Biochemist: The target is a ribbon-helix-helix CopG domain-containing protein from Cyanophyceae.

Target sequence: MRHKQITVRLDAKLYGQLQRWQVQQGCSSLSEAIRRLLQQSLQPTEMTCPTVLQRLSTLEQQVAALERQLRPPQPTLETLTIPELERLNRPQLVALARDLGIYSYKLNNPALRQAIWAAKQAIYGQGQQ

Starting minibinder: SIFRRLAREAMRIYRESKGKITRKEFERKFERVLKAKGFPFSKAQIRAFIRAFWIFLQLIKNN

The two are predicted to dock like this:
């Protein structure tokens, strides 16, 4: 007496949909197909609104970690060397210059490097030069 | 960053002068503005900043 039996009427459209689903899933009987559908429908979905937000947060953290691993570390101004400064591309030079408040679209990369280096020396170069 | 805040104030003074200010006049005006706004910088700090900022202005001017 572990199993309970119910009898329900299905319209022809719903019955046909259930038969198509049975074949698609490989169920041996219509009763098995119904059982699987009820189990799926009565279980809490993993895609509830809070779960989606949690998955998005996890993905954002994973993307940020990968970007950090693939991107070379941003040099700090204090430890910046001339060889490092010469290797920086324009987006990196612009970011440093904007953070220092000395960016202009009129400056080419050599000029940006000169301005950034002068700012570094003003901040960290006291007494050595 | 503190340098960025100084650069913002310095650029304001430079724009108001329409580029017709000497380094000495700029230095005096910048020091006066910083004192009036209560920024706690030593003269040495202000001069070091002005040296770097003036290089930046010359780079803009020459481009």
């Amino acid at each position: 007496m572990r199993h309970k039996q119910i009898t329900v009427r299905l319209d022809a459209k719903l019955y046909g949909q259930l038969q198509r689903w049975q074949v698609q899933q490989g169920c041996s009987s219509l009763s098995e197909a119904i059982r699987r559908l009820l189990q799926q429908s009565l279980q809490p979905t993993e895609m509830t609104c809070p779960t989606v937000l949690q998955r998005l947060s996890t993905l954002e953290q994973q993307v940020a970690a990968l970007e950090r691993q693939l991107r070379p570390p941003q040099p700090t101004l204090e430890t910046l060397t001339i060889p490092e400064l010469e290797r920086l591309n324009r987006p990196q030079l612009v970011a440093l210059a904007r953070d220092l408040g000395i960016y202009s679209y009129k400056l080419n990369n050599p000029a940006l490097r000169q301005a950034i280096w002068a700012a570094k020396q003003a901040i960290y170069g006291q007494g050595q030069q | 960053s503190i340098f960025r805040r100084l650069a913002r104030e310095a650029m304001r003074i430079y724009r108001e002068s329409k580029g017709k200010i000497t380094r000495k006049e700029f230095e005096r005006k910048f020091e006066r503005v910083l004192k009036a706004k209560g920024f706690p910088f030593s003269k040495a700090q202000i001069r070091a900043f002005i040296r770097a900022f003036w290089i930046f202005l010359q780079l803009i001017k020459n481009n």

How does the binder sit?

Structural biologist: Its first helix sets Phe3 against target Leu100, Ala119 and Ile123. Its third lies across a target helix and the loop around Ile102 and Leu107. Throughout, numbers up to 63 are the binder's and higher ones the target's. Structures and outcomes alike are computed: each verdict comes from a modelled interface, not an experiment.

Biochemist: What happens with lysine in place of both Phe3 and Ile55, and threonine in place of Ile60?

Structural biologist: Phe3 covers that hydrophobic patch, Ile55 touches Ala118, and Ile60 meets Ser104. The mutant scores far below the starting design, with no reliable placement from which to read contacts. Charges probably suit these nonpolar surfaces poorly.

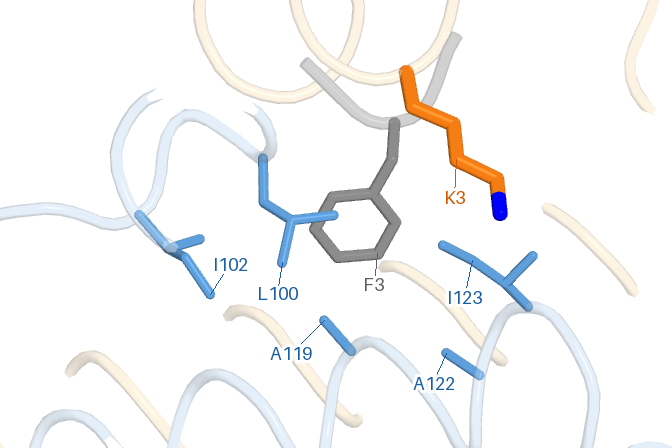
Lysine (orange) in place of Phe3 (gray), with target Leu100, Ala119 and Ile123 (blue). Only one of the repeated predictions is pictured each time, with dashes for its possible hydrogen bonds; only those that persist from model to model count as bonds in the text.

Biochemist: And serine in place of Ala7, with leucine in place of Ile60?

Structural biologist: Ala7 rests on Gly101, Ile60 on Ser104. This is a predicted gain and becomes the parent sequence. Ser7 adds a hydrogen bond to the Leu100 backbone, while Leu60 finds a hydrophobic partner in Leu107. Either could explain the gain.

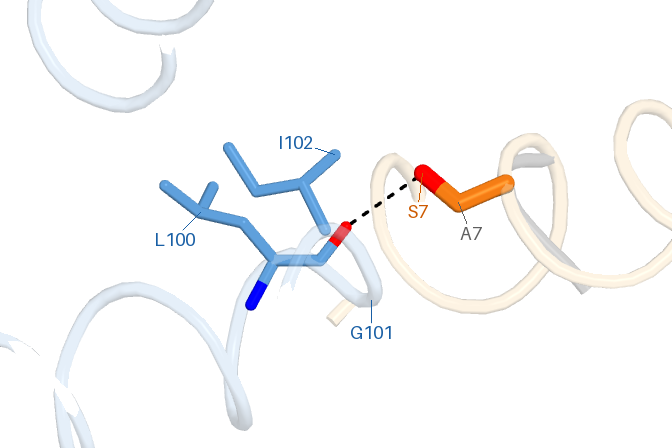
Serine in place of Ala7, beside target Leu100 and Gly101.

Biochemist: Arginine in place of Ser1, leucine in place of Ala52 and tyrosine in place of Phe56?

Structural biologist: Ser1 hydrogen-bonds to the Asp99 backbone, Ala52 faces Ala118, and Phe56 contacts Ile102, Leu107 and Ala115. A large predicted loss follows, leaving the pose uncertain. Leucine may crowd the helices, and tyrosine may bury an unpaired hydroxyl.

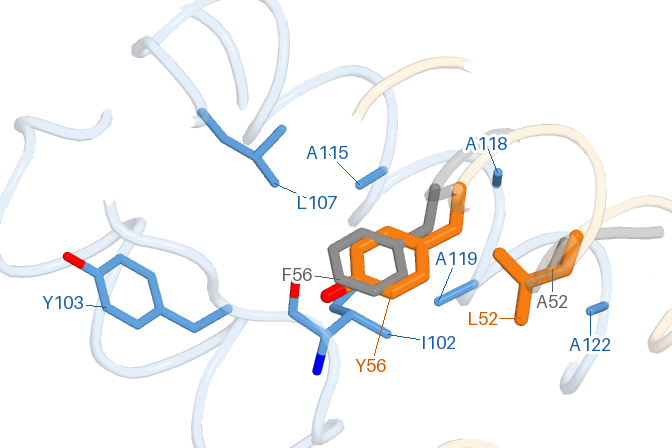
Tyrosine in place of Phe56 and leucine in place of Ala52, near target Ile102, Leu107 and Ala118.

Biochemist: What about leucine in place of Phe3, tryptophan in place of Phe49 and phenylalanine in place of Leu59?

Structural biologist: Phe3 occupies its patch, Phe49 grazes Ala122, and Leu59 nestles among Ala111, Gln114 and Ala115. This scores far below the parent sequence, without a dependable pose. All three remain hydrophobic, suggesting that shape matters too.

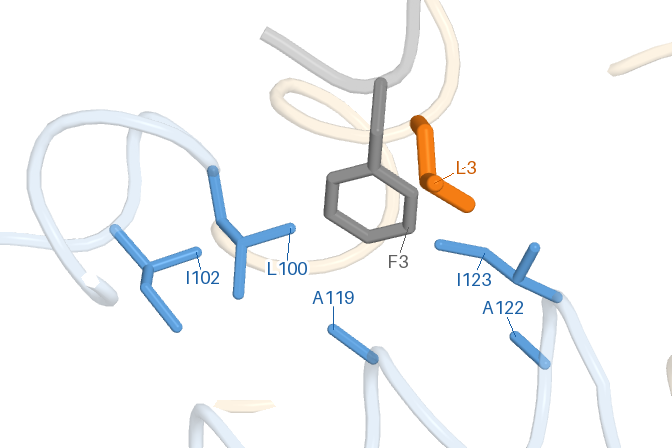
Leucine in place of Phe3, with target Leu100, Ala119 and Ile123.

Biochemist: Suppose leucine in place of Phe3 comes with valine in place of Ala52 and arginine in place of Phe53?

Structural biologist: The originals touch the Leu100 patch, Ala118 and Ile102, respectively. The predicted loss is large and the docking unclear. Charge beside Ile102 could be responsible, as could either altered hydrophobic shape.

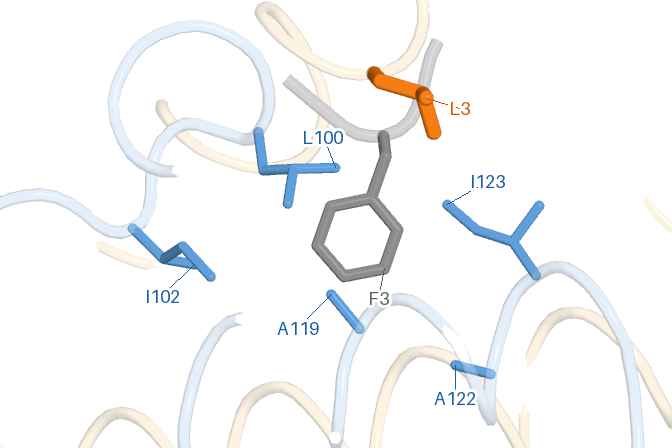
Leucine in place of Phe3, near target Leu100, Ile102 and Ile123.

Biochemist: Isoleucine in place of Ser7, glutamine in place of Phe56 and asparagine in place of Leu59?

Structural biologist: Ser7 bonds to Leu100, while Phe56 and Leu59 share Ala115. The mutant scores far below its parent and finds no clear position. Isoleucine lacks serine's hydroxyl, and the amides probably weaken hydrophobic packing.

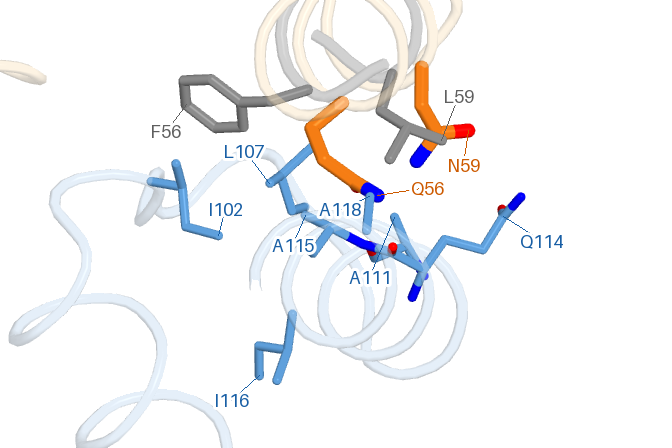
Glutamine in place of Phe56 and asparagine in place of Leu59, near target Ile102, Leu107 and Ala115.

Biochemist: How about glutamate in place of Ser7, tyrosine in place of Phe56 and valine in place of Leu59?

Structural biologist: The same contacts are at stake. The result is a large predicted loss with unreliable geometry. Glutamate cannot donate a hydrogen bond as serine can, and valine may fall short of the target helix.

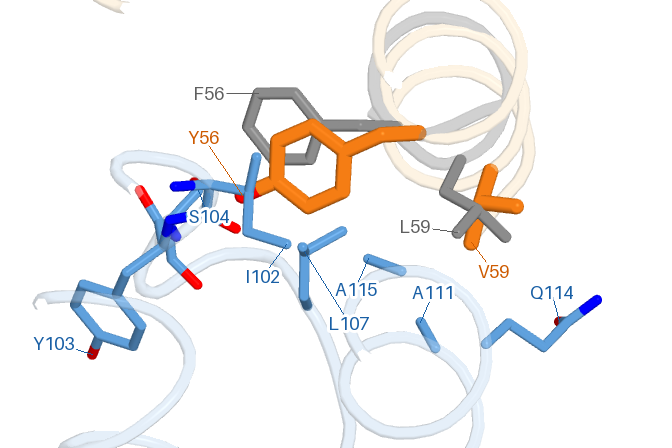
Valine in place of Leu59 and tyrosine in place of Phe56, near target Ile102, Ala111 and Ala115.

Biochemist: Glutamate in place of Lys24, arginine in place of Ala48 and tyrosine in place of Phe49?

Structural biologist: Lys24 has no consistent partner; Ala48 touches Ala122, which Phe49 only brushes. This scores above the parent sequence, and all three mutations carry forward. Arg48 hydrogen-bonds to the Ala122 backbone and reaches Gly125 and Gly127, while Tyr49 settles against Ala122. Elsewhere, Ser7's bond shifts from Leu100 to the Gly101 backbone, and Ser1 and Arg4 let go of Asp99. Arginine plausibly suits the free carbonyls at a helix end, though its contribution isn't isolated.

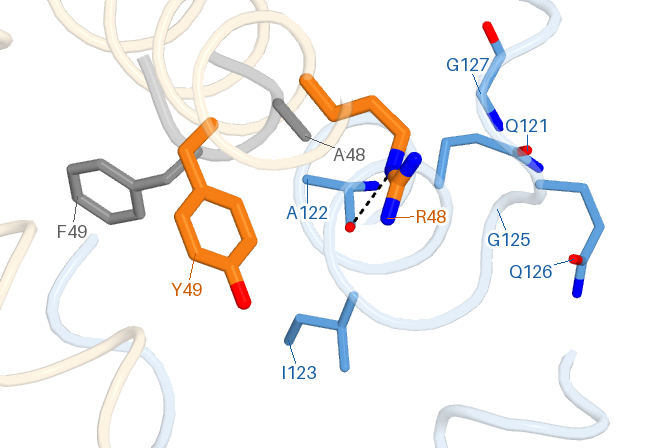
Arginine in place of Ala48 and tyrosine in place of Phe49, near target Ala122, Gly125 and Gly127.

Biochemist: What of leucine in place of Phe3, lysine in place of Arg48 and tyrosine in place of Phe56?

Structural biologist: Phe3 holds its patch, Arg48 the helix end, and Phe56 Ile102 and Leu107. Conservative as they look, these mutations bring a large predicted loss and no trustworthy pose. Keeping charge and general character apparently isn't enough.

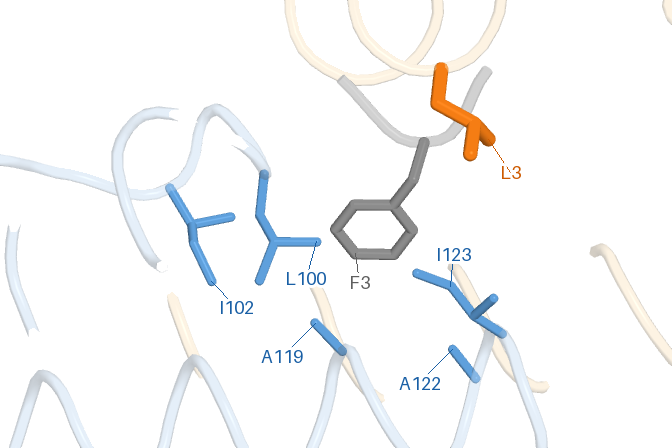
Leucine in place of Phe3, facing target Leu100, Ala119 and Ile123.

Biochemist: Tyrosine in place of Arg4, with tryptophan in place of Leu59?

Structural biologist: Arg4 leans on Leu100, and Leu59 on Ala111, Gln114 and Ala115. The pair scores far below the parent sequence, its placement unresolved. Tryptophan may be too bulky against that helix.

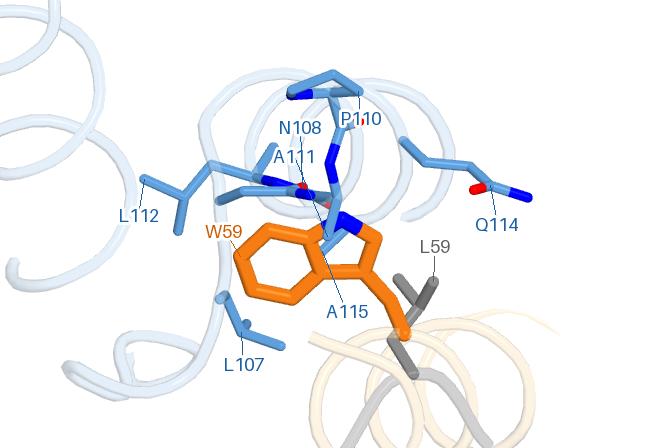
Tryptophan in place of Leu59, beside target Ala111, Gln114 and Ala115.

Biochemist: And glutamate in place of both Arg4 and Leu60, with valine in place of Leu59?

Structural biologist: Arg4 meets Leu100, Leu60 meets Leu107, and Leu59 sits by Ala111. The predicted loss is large, with no firm arrangement. Carboxylates are probably poor neighbours for those target leucines.

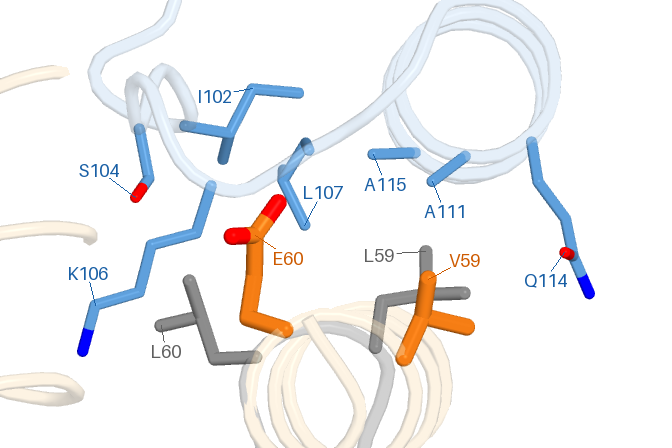
Valine in place of Leu59 and glutamate in place of Leu60, near target Leu107 and Ala111.

Biochemist: Alanine in place of Arg48, asparagine in place of Leu60 and aspartate in place of Asn63?

Structural biologist: Arg48 bonds to Ala122, Leu60 covers Leu107, and Asn63 touches Lys106 and Leu107. This mutant scores far below its parent and cannot be placed reliably. Losing arginine's reach and leucine's nonpolar surface could both contribute.

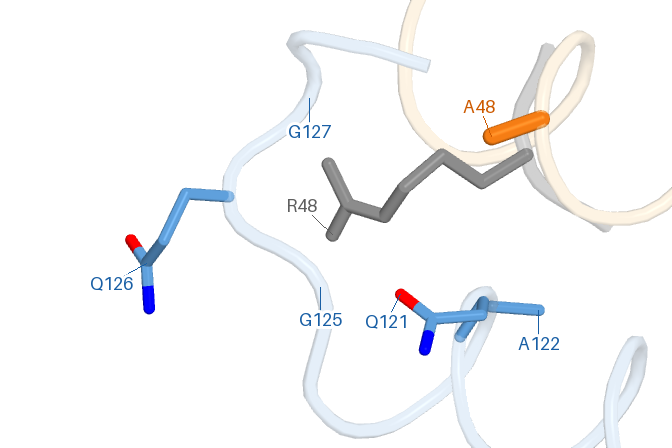
Alanine in place of Arg48, near target Ala122 and Gly125.

Biochemist: How do tyrosine in place of Phe3, histidine in place of Ala52 and aspartate in place of Phe56 fare?

Structural biologist: The originals contact the Leu100 patch, Ala118 and the Ile102 loop. There is a large predicted loss and an uncertain pose. Each mutation brings polar atoms to a nonpolar surface, where shedding water is likely costly.

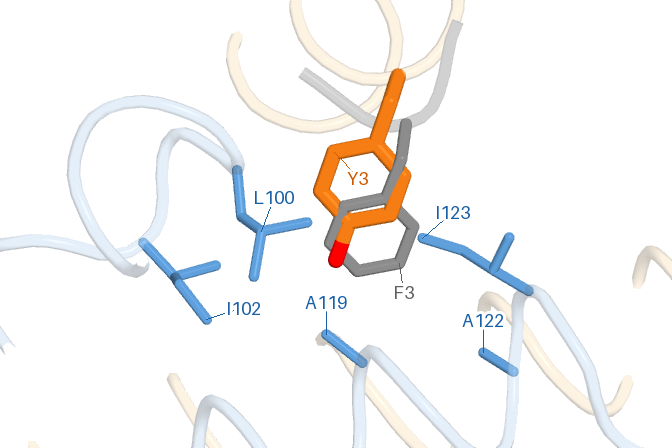
Tyrosine in place of Phe3, with target Leu100, Ala119 and Ile123.

Biochemist: Arginine in place of Ser7, methionine in place of Arg48 and threonine in place of Ile55?

Structural biologist: Ser7 and Arg48 bond to the target backbone, and Ile55 now touches Gln114. The combination scores far below the parent sequence, with no settled geometry. Methionine cannot donate arginine's hydrogen bond, and position 7 may lack room for arginine.

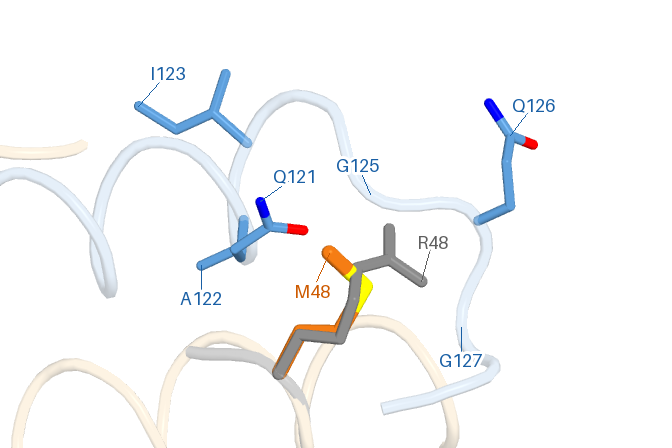
Methionine in place of Arg48, near target Ala122, Gly125 and Gly127.

Biochemist: What about asparagine in place of Phe3 and valine in place of Ile55?

Structural biologist: Phe3 spans Leu100, Ala119 and Ile123; Ile55 meets Gln114. A large predicted loss results, leaving the contacts unknown. A small amide probably cannot replace the ring's hydrophobic coverage.

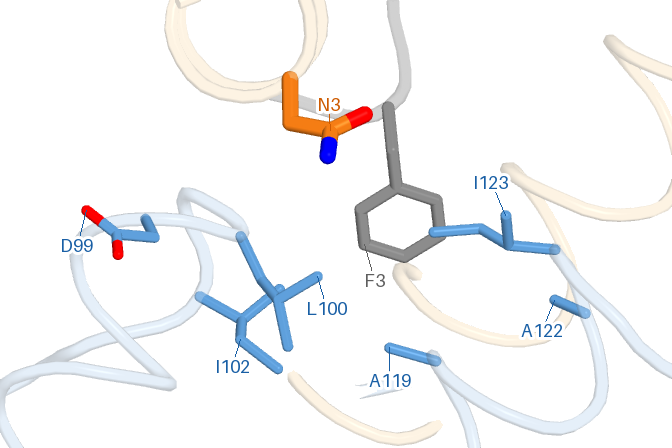
Asparagine in place of Phe3, with target Leu100, Ala119 and Ile123.

Biochemist: Serine in place of Thr22, valine in place of Ile55 and asparagine in place of Phe56?

Structural biologist: Thr22 makes no lasting contact, Ile55 meets Gln114, and Phe56 bridges Ile102 and Leu107. This scores far below the parent sequence, without convincing docking. The missing ring is my suspect, although the valine appears in the previous mutant too.

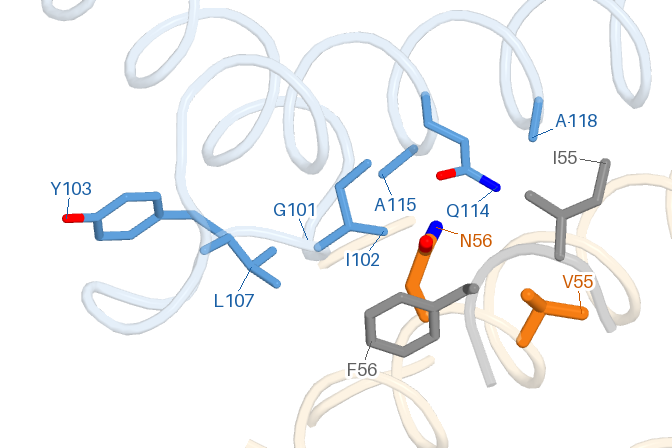
Asparagine in place of Phe56 and valine in place of Ile55, near target Ile102, Leu107 and Gln114.

Biochemist: And glutamine in place of Tyr49, with glycine in place of Leu59?

Structural biologist: Tyr49 lies on Ala122, and Leu59 on Ala111, Gln114 and Ala115. The predicted loss is large and the pose doubtful. Glycine removes the side chain altogether and may also loosen the binder's helix.

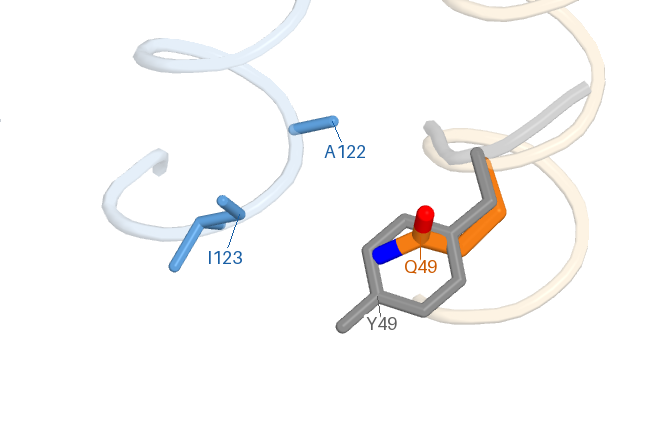
Glutamine in place of Tyr49, beside target Ala122 and Ile123.

Biochemist: Lysine in place of Gln45, isoleucine in place of Leu57 and glutamine in place of Asn63?

Structural biologist: Only Asn63 consistently touches the target, at Lys106 and Leu107. This is a predicted gain, and all three mutations are kept. Gln63 has the same partners, Lys45 and Ile57 acquire no regular ones, and Arg48 adds a hydrogen bond to the Gln121 backbone. Contacts at the mutated positions don't explain the gain.

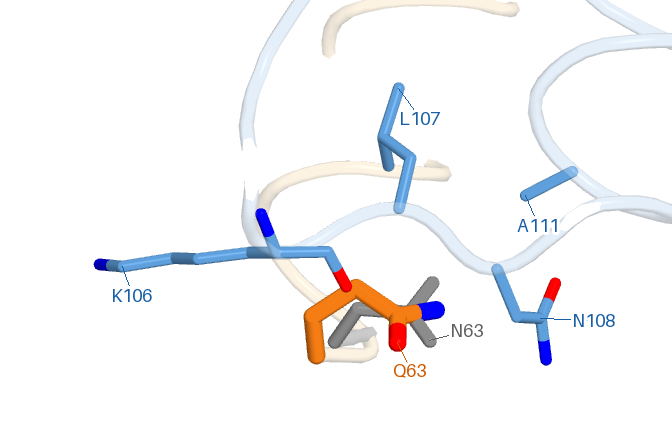
Glutamine in place of Asn63, beside target Lys106 and Leu107.

Biochemist: Valine in place of Phe3, leucine in place of Ala44 and isoleucine in place of Leu59?

Structural biologist: Ala44 has no regular partner, while Phe3 covers the Leu100 patch and Leu59 the Ala111 site. The mutant scores far below the parent sequence, with no secure placement. Beta-branched side chains may fit those two sites poorly.

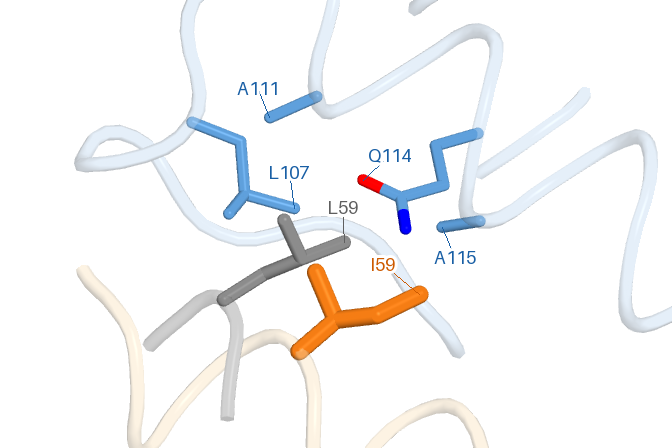
Isoleucine in place of Leu59, near target Ala111, Gln114 and Ala115.

Biochemist: Which design comes out best overall?

Structural biologist: The one combining Ser7, Glu24, Lys45, Arg48, Tyr49, Ile57, Leu60 and Gln63. It scores far above the start, with a confidently predicted interface.

Final sequence: SIFRRLSREAMRIYRESKGKITREEFERKFERVLKAKGFPFSKAKIRRYIRAFWIFIQLLKNQ

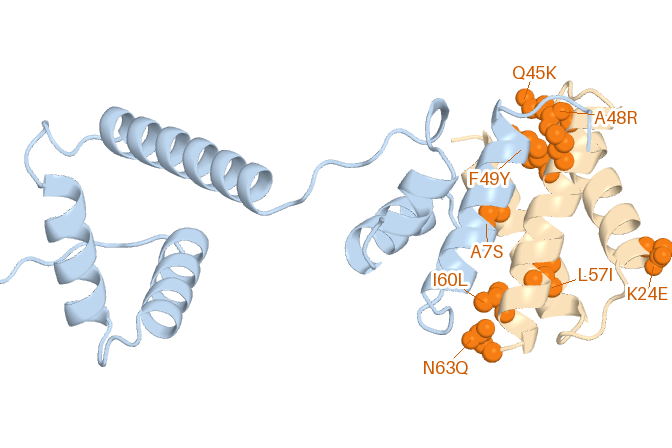
The final complex, with the target pale blue, the binder pale orange and side chains that differ from the start as orange spheres.

Biochemist: So what does this target want from a binder?

Structural biologist: The predictions favor a closely fitted hydrophobic centre: Phe3 on Leu100, Ala119 and Ile123; Phe56 on Ile102 and Leu107; Leu59 on Ala111, Gln114 and Ala115; Leu60 on Leu107; and small Ala52 opposite Ala118. Around it, they favor side chains that hydrogen-bond to the target backbone, short Ser7 at Gly101 and long Arg48 at Gln121, Ala122 and Gly125, with Tyr49 lying against Ala122 and Ile123.

They disfavor charge, polarity or changed shape in that centre. Every mutant altering Phe3, Ala52, Phe56 or Leu59, or replacing Arg48, shows a large predicted loss. Because those mutations always come with others, each position's requirement remains an inference.